A proline sits beside a glycine on one strand of our target, the NUDIX domain-containing protein from Macrococcus. Together with a neighboring isoleucine they make a small nonpolar patch, and the site extends from there to the start of the chain and to a helix bearing glutamates and glutamines. All structures and binding effects here are model predictions, so experiments might tell a different story.

Here is the target: MADINCVCLVEIKDNQLMLVKVRENTKYYFPGGKIEANEAPIDALVREIQEELGVHLEKHELHHMGNVIGPAYPDATMTVSLACFKSIKPIENFSAESEITEIKWFDIAHDDAIAPAVLEFIEQYNQGLLQ

And here is the starting design, a helical minibinder of 82 residues: MTVKEMLDAYYEEARDAGLLESMPSVELLRRIRERLRADLIARGDPPLSNSELNQYVLFFIRFILPPEYRKRMLAGFRELIQ

The two are predicted to dock like this:
Amino acid sequence: MADINCVCLVEIKDNQLMLVKVRENTKYYFPGGKIEANEAPIDALVREIQEELGVHLEKHELHHMGNVIGPAYPDATMTVSLACFKSIKPIENFSAESEITEIKWFDIAHDDAIAPAVLEFIEQYNQGLLQ
Amino acid sequence: MTVKEMLDAYYEEARDAGLLESMPSVELLRRIRERLRADLIARGDPPLSNSELNQYVLFFIRFILPPEYRKRMLAGFRELIQ
Repeated sequence: MADINCVCLVEIKDNQLMLVKVRENTKYYFPGGKIEANEAPIDALVREIQEELGVHLEKHELHHMGNVIGPAYPDATMTVSLACFKSIKPIENFSAESEITEIKWFDIAHDDAIAPAVLEFIEQYNQGLLQ
Repeated sequence: MTVKEMLDAYYEEARDAGLLESMPSVELLRRIRERLRADLIARGDPPLSNSELNQYVLFFIRFILPPEYRKRMLAGFRELIQ
């Protein structure tokens, strides 16, 4: 498997991608986090999004877009797997919770502020490889 | 041995044998996928599906290969996953 295995929420609105920044980090990431031992990816997503954004996701409203493998940051010698999910309904009322210091909307394009594995998602998304 | 180290070694072997230029891209990528499958099993990992392994093949193309090979190998990748 990848060295680091994460779930993430992909929220796209008005052709922009929602990313978050954790205190002291220099890059923006998808909301989400590491999958714990013996935890299903979708359960990890529900848990992480409640903690980070104060939103309860309904599992039956989540679509698994696919998994993306990219370089870890800052240690690019490690690989990270992002299990990417989107909600089939718009999600409203996000709030920055826990250690999240910023929620920011980005064009779905290369930006140096975006973490490398998220940039790999963007590349695959723009190539029609994710649904 | 990490997946990146495995993929690095596959690149070096293909480069040294001239296969990046001489082998059809889809055949080279298929061989890399199957070698990775075997090496992960030998490492003790659970078996991965083709879909899961194809993500590592795409990682190989985007992050291991020199950029000049990317366009041709991406074309081979699209053929591989048909």

The binder's third helix supplies most of the contacts, with F59 and F63 both resting on that proline, target P71. Each mutant carries substitutions in the binder and is compared with the best design so far, from which it is made.

We begin with L48I+F59K+R62M. Loop residue L48 grazes target M1, F59 covers target I69, G70, P71 and T79, and R62 forms salt bridges with target E120 and E123. For this mutant, we'd expect binding to be far weaker than the starting design's. No reliable bound arrangement emerges, and we can't yet apportion the damage, so we keep the starting design.

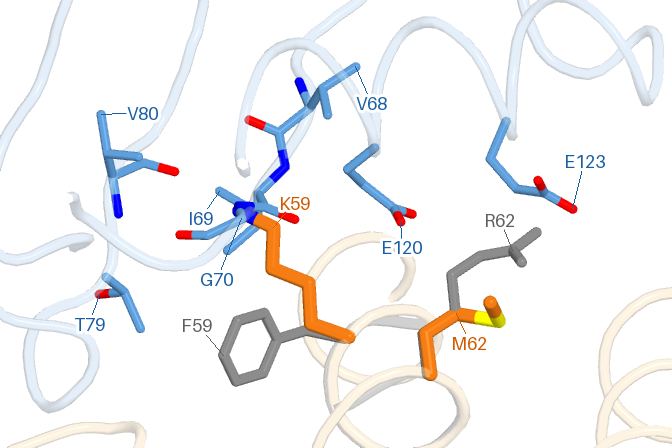
R62M and F59K are overlaid on the earlier pose near target I69, T79, E120 and E123, with old side chains gray, new ones orange and target residues blue. These views use one predicted model apiece and draw its polar contacts as dashes; the description keeps to bonds found in a majority of the models.

Next, F59E alone changes the ring lying across target I69, G70, P71 and T79. Here the substitution sharply lowers predicted binding, and the binder can't be placed with confidence. A carboxylate probably pays heavily for leaving water to sit on so nonpolar a surface.

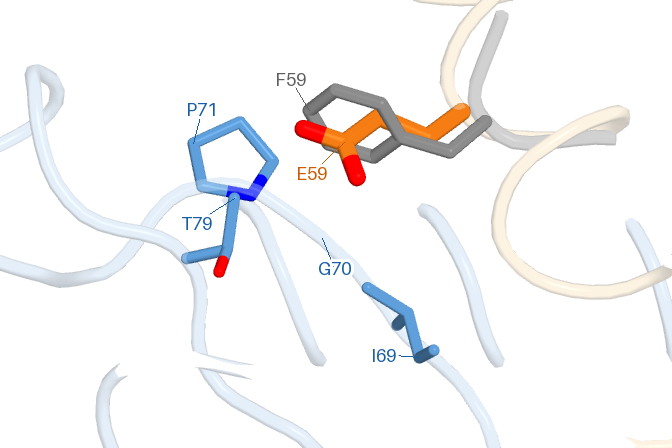
F59E is shown with target I69, G70, P71 and T79.

Now we examine R62M, at the arginine paired with target E120 and E123. Modelled binding is greatly diminished by it, with no dependable complex to inspect. Methionine keeps much of the length but none of the charge, which suggests that this acidic helix needs a positive partner.

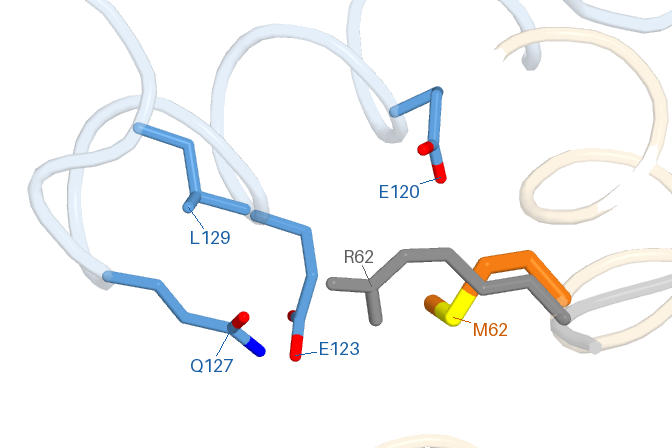
R62M appears beside target E120, E123, Q127 and L129.

In L48F+F59M+R78G, we revisit L48, near target M1, and F59, on the strand, and add R78, which hydrogen-bonds from the fourth helix to target Q127. The binder is now predicted to bind less readily. F48 rests on target M1, but M59 misses target I69 and G78 has no lasting partner. Binder D45 also loses its hydrogen bond to the backbone of target M1. Any of these losses could contribute, and we stay with the starting design.

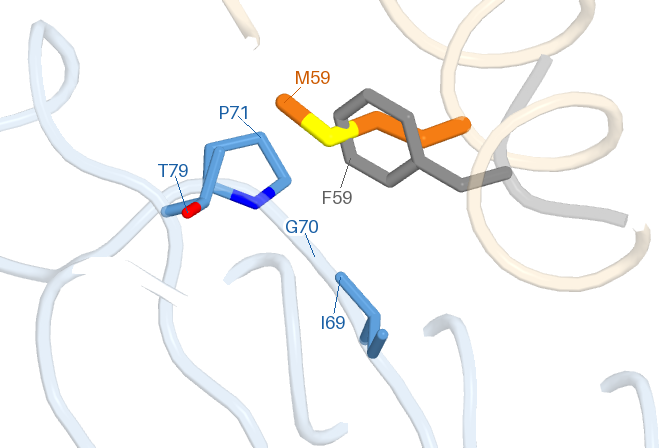
F59M is drawn against target I69, G70, P71 and T79.

Consider M6R+L36M+N50D+L58N. Of the original residues, only L58, on the third helix, has a steady partner, target Q124. For this mutant, we'd expect binding to be far stronger, and it becomes the best design so far. N58 hydrogen-bonds to target E120, and binder V3 settles against target M1, A2 and D3, although binder D45 loses its hydrogen bond and R62 lets go of target E123. An amide plausibly suits this polar helix better than leucine does, but the four substitutions share the credit.

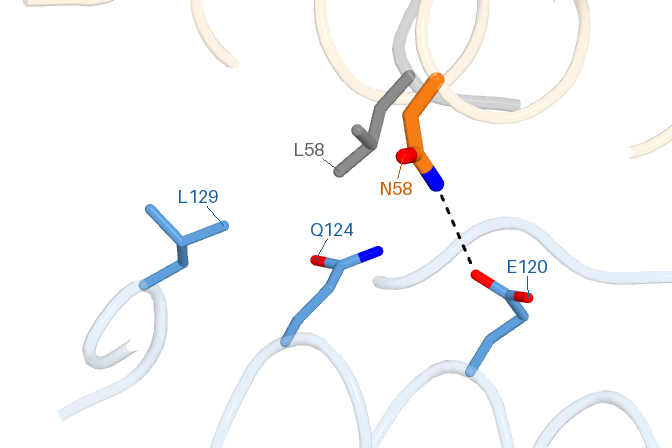
L58N is shown with target E120, Q124 and L129.

On that background, L7Q+L29A+G76A alters the first, second and fourth helices, at positions with no regular target contact. Here the combination raises predicted binding, and we carry it forward. The new residues also stay off the target, yet binder R62 now leans on target E123, while R78 forms a salt bridge with that glutamate and touches target L129. The effect may be indirect, perhaps through alanine steadying a helix better than glycine.

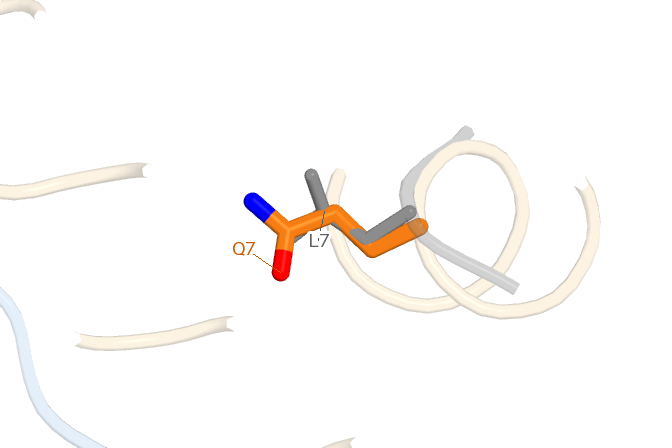
L7Q is shown, with no target residue near enough to draw.

We turn to Y56Q. This third-helix tyrosine touches target M1, A2 and I69, and hydrogen-bonds to the backbone of A2. Computed binding is diminished by the substitution, so the tyrosine stays. Glutamine still reaches target I69 and bonds to the backbone of target M1, but gives up A2, and it may fill the space less well than a ring.

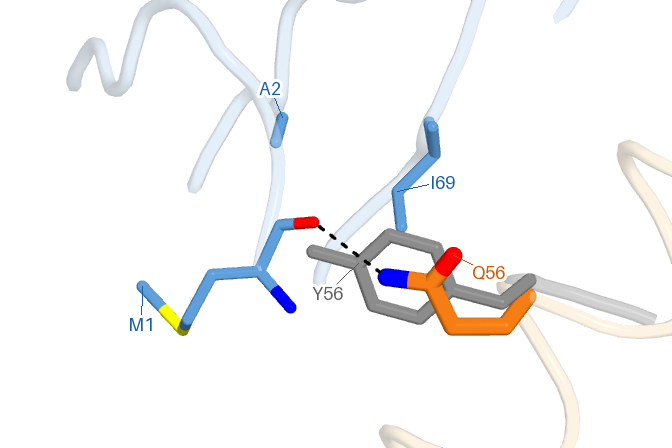
Y56Q appears with target M1, A2 and I69.

Q55H+F59V+F63W runs along the same helix. Q55 lies against target N67 and I69, hydrogen-bonding to the I69 backbone and to target Q124. F59 covers the strand patch, and F63 touches target P71 and E120. With these substitutions, the binder is expected to bind far less readily, and it finds no convincing placement. Altered hydrogen bonding, a gap at valine or crowding by tryptophan could each be responsible.

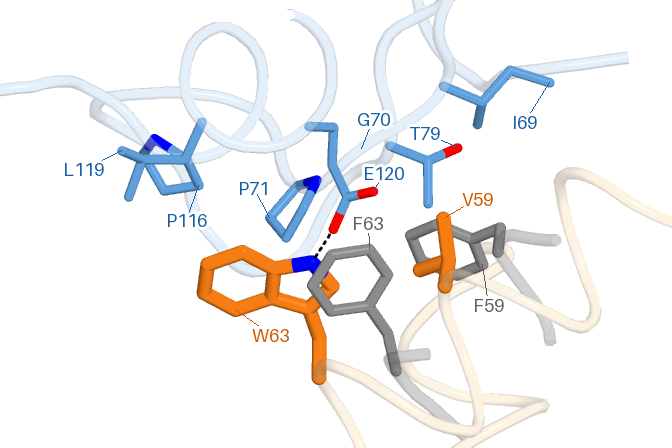
F63W and F59V are drawn near target I69, P71, T79, P116 and E120.

Now take N58E+F59W+R62K+L74S. N58 and R62 both engage target E120, F59 sits on the strand, and L74 just brushes target E123. We'd expect this mutant's binding to be far weaker than that of the best design so far. Its contacts can't be read reliably. Glutamate may be repelled by target E120, tryptophan may be too large, and lysine may not reproduce arginine's geometry.

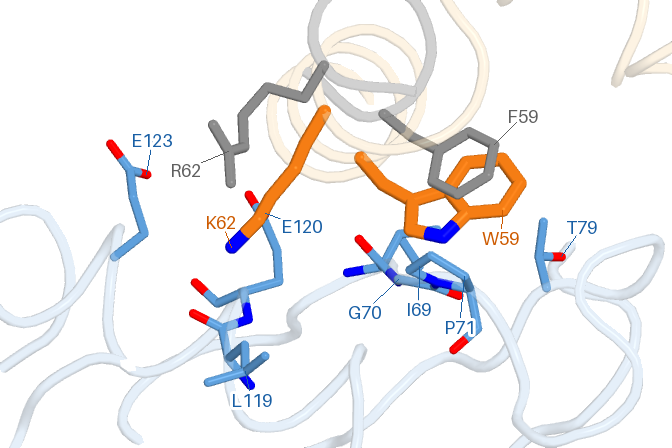
F59W and R62K are overlaid on the earlier pose near target I69, P71, E120 and E123.

F63N changes just the ring that touches target P71 and E120. Here it lowers modelled binding steeply. Asparagine only skims the proline. Elsewhere, binder D45 and E52 meet target M1, while binder Y56 leaves target A2 and I69. The likeliest cost is the loss of a broad aromatic face against the proline ring.

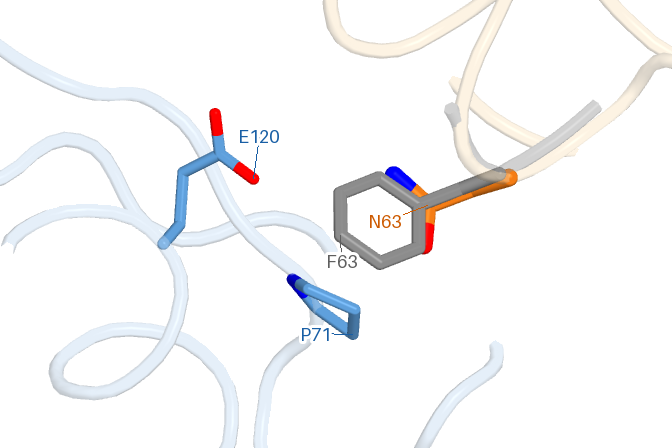
F63N is shown beside target P71 and E120.

Next we examine L48E, at a loop leucine that by now has no persistent target contact. Predicted binding is enhanced by it, and it joins the best design so far. The glutamate has no steady partner either. However, binder D45 regains its bond to the backbone of target M1, binder E52 rests on that methionine, and V3 presses on target D3, while Y56 releases target A2 and I69. A more water-friendly loop may settle better around the start of the target chain.

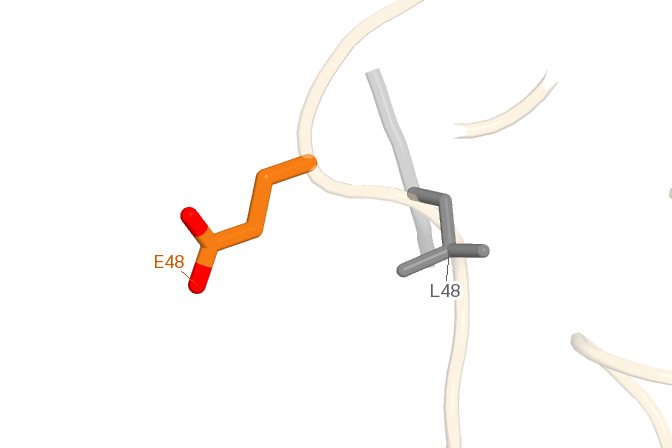
L48E is shown, with no target residue within drawing distance.

In T2I+E52K+Q55A+F59Y, the old T2 lightly touches target D3, T77 and M78, E52 meets target M1, and Q55 and F59 together span the target strand from N67 to P71. The binder is now predicted to bind much less readily, with no trustworthy pose. Alanine cannot make glutamine's side-chain hydrogen bonds, a plausible cost, though the charge reversal or tyrosine's added hydroxyl might matter as much.

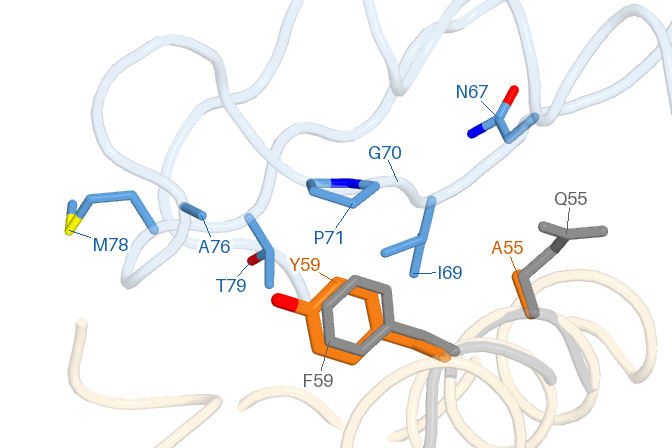
F59Y and Q55A are overlaid on the earlier pose near target N67, I69, P71 and T79.

Then comes E52D+L53F+F63P+R78M. E52 rests on target M1 and L53 grazes it, F63 lies on target P71 and E120, and R78 bonds to target Q127. For this mutant, we'd expect far weaker binding than for the best design so far. Its position on the target is uncertain. Proline removes the aromatic ring and may distort the helix, making it a suspect, but it isn't tested alone.

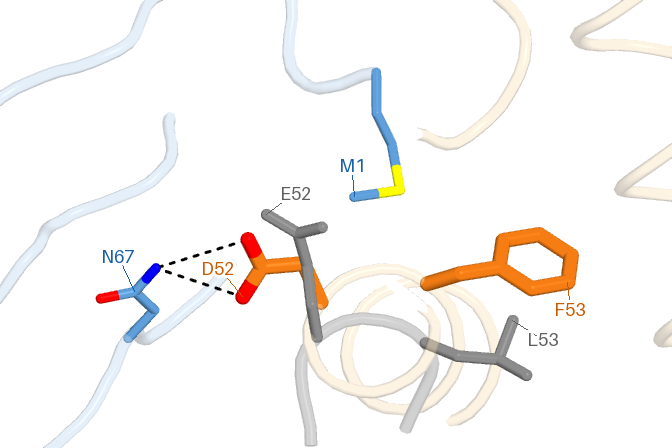
E52D and L53F appear with target M1 and N67.

Q55R+Y56A+R78K replaces the glutamine bonded to target I69 and Q124, the tyrosine on target M1, and the arginine bonded to target Q127. Here the set greatly lowers computed binding and leaves no well-defined complex. Arginine may be too long for glutamine's place, while alanine offers little surface for packing.

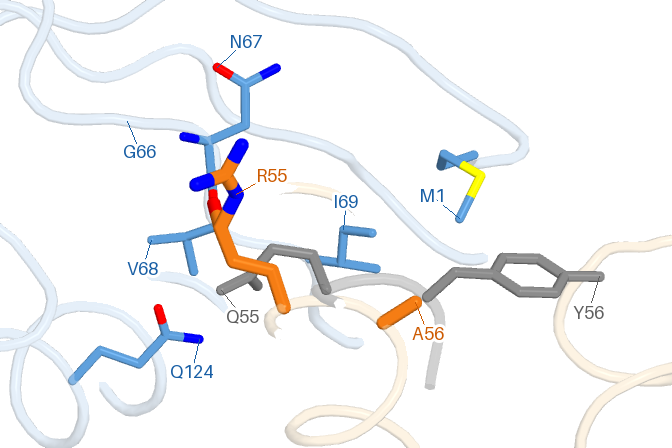
Q55R and Y56A are drawn near target M1, N67, V68, I69 and Q124.

Let's examine V3N, on the first helix. The valine nestles against target A2, D3 and T79, and its backbone hydrogen-bonds to D3. Expected binding is greatly diminished by the substitution. Asparagine bonds to target D3 and the M1 backbone, binder Y56 returns to target A2 and I69, and E52 leaves target M1. Apparently the new hydrogen bonds don't repay the lost nonpolar packing.

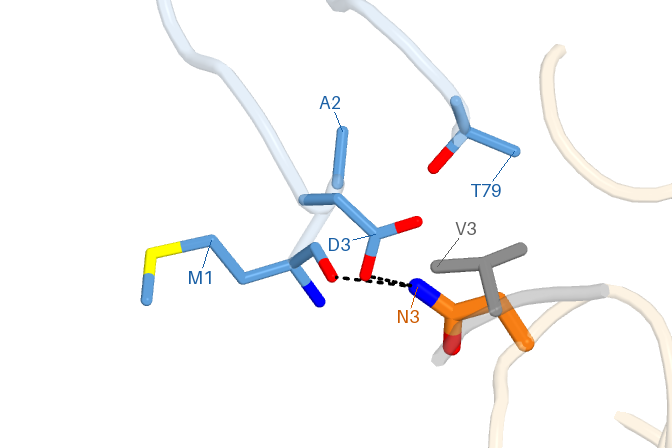
V3N is shown with target M1, A2, D3 and T79.

D45K reverses the charge of the loop aspartate that hydrogen-bonds to the backbone of target M1. The binder is now predicted to bind less readily, so we keep the aspartate. Lysine makes only glancing contact with the methionine, probably because its side chain cannot accept a hydrogen bond as a carboxylate can.

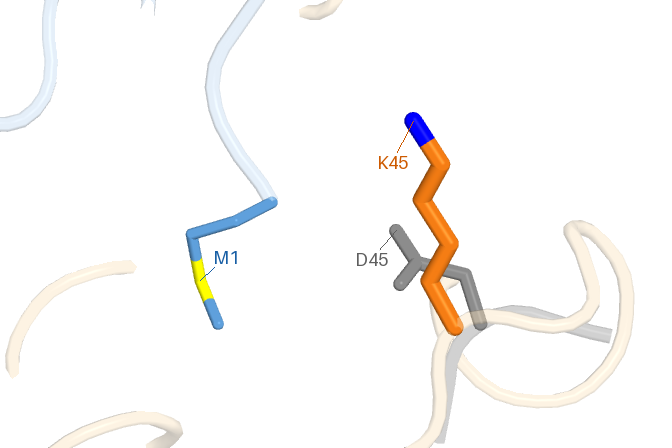
D45K appears beside target M1.

The best design overall therefore carries M6R+L7Q+L29A+L36M+L48E+N50D+L58N+G76A. It is predicted to bind far better than the starting design, through a confidently modelled interface.

Here is its sequence: MTVKERQDAYYEEARDAGLLESMPSVELARRIRERMRADLIARGDPPESDSELNQYVNFFIRFILPPEYRKRMLAAFRELIQ

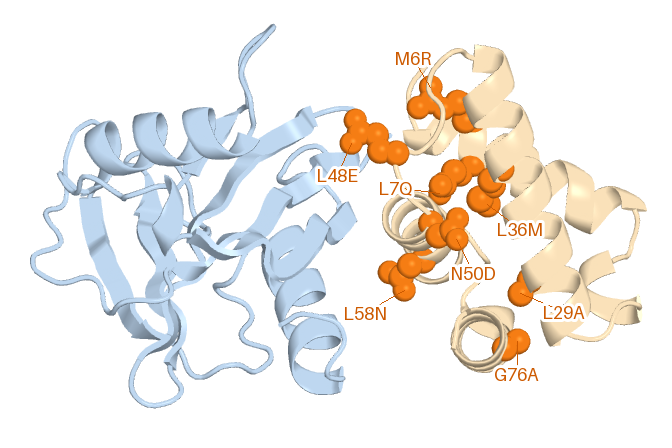
The whole final complex shows the target in pale blue and the binder in pale orange, with side chains that differ from the start as orange spheres.

So what does this target want? The predictions favor a helix that lays phenylalanines at binder positions 59 and 63 around target P71, with glutamine at 55 bonding to the strand's backbone. Facing target E120, they favor arginine at 62 and perhaps a small amide at 58. At the start of the target chain, they favor a compact nonpolar residue at binder position 3, a hydrogen-bond acceptor at 45 and tyrosine at 56, while arginine at 78 reaches target Q127. The case for 55, 58 and 78 is softer, since they change only in combination.

The predictions disfavor charge on the nonpolar patch, losing the positive charge at 62, and trading the nonpolar residues at 3 or 63 for asparagine. They also reward attention to positions without direct contact, as glutamate at 48 shows, with the central side chains left in place.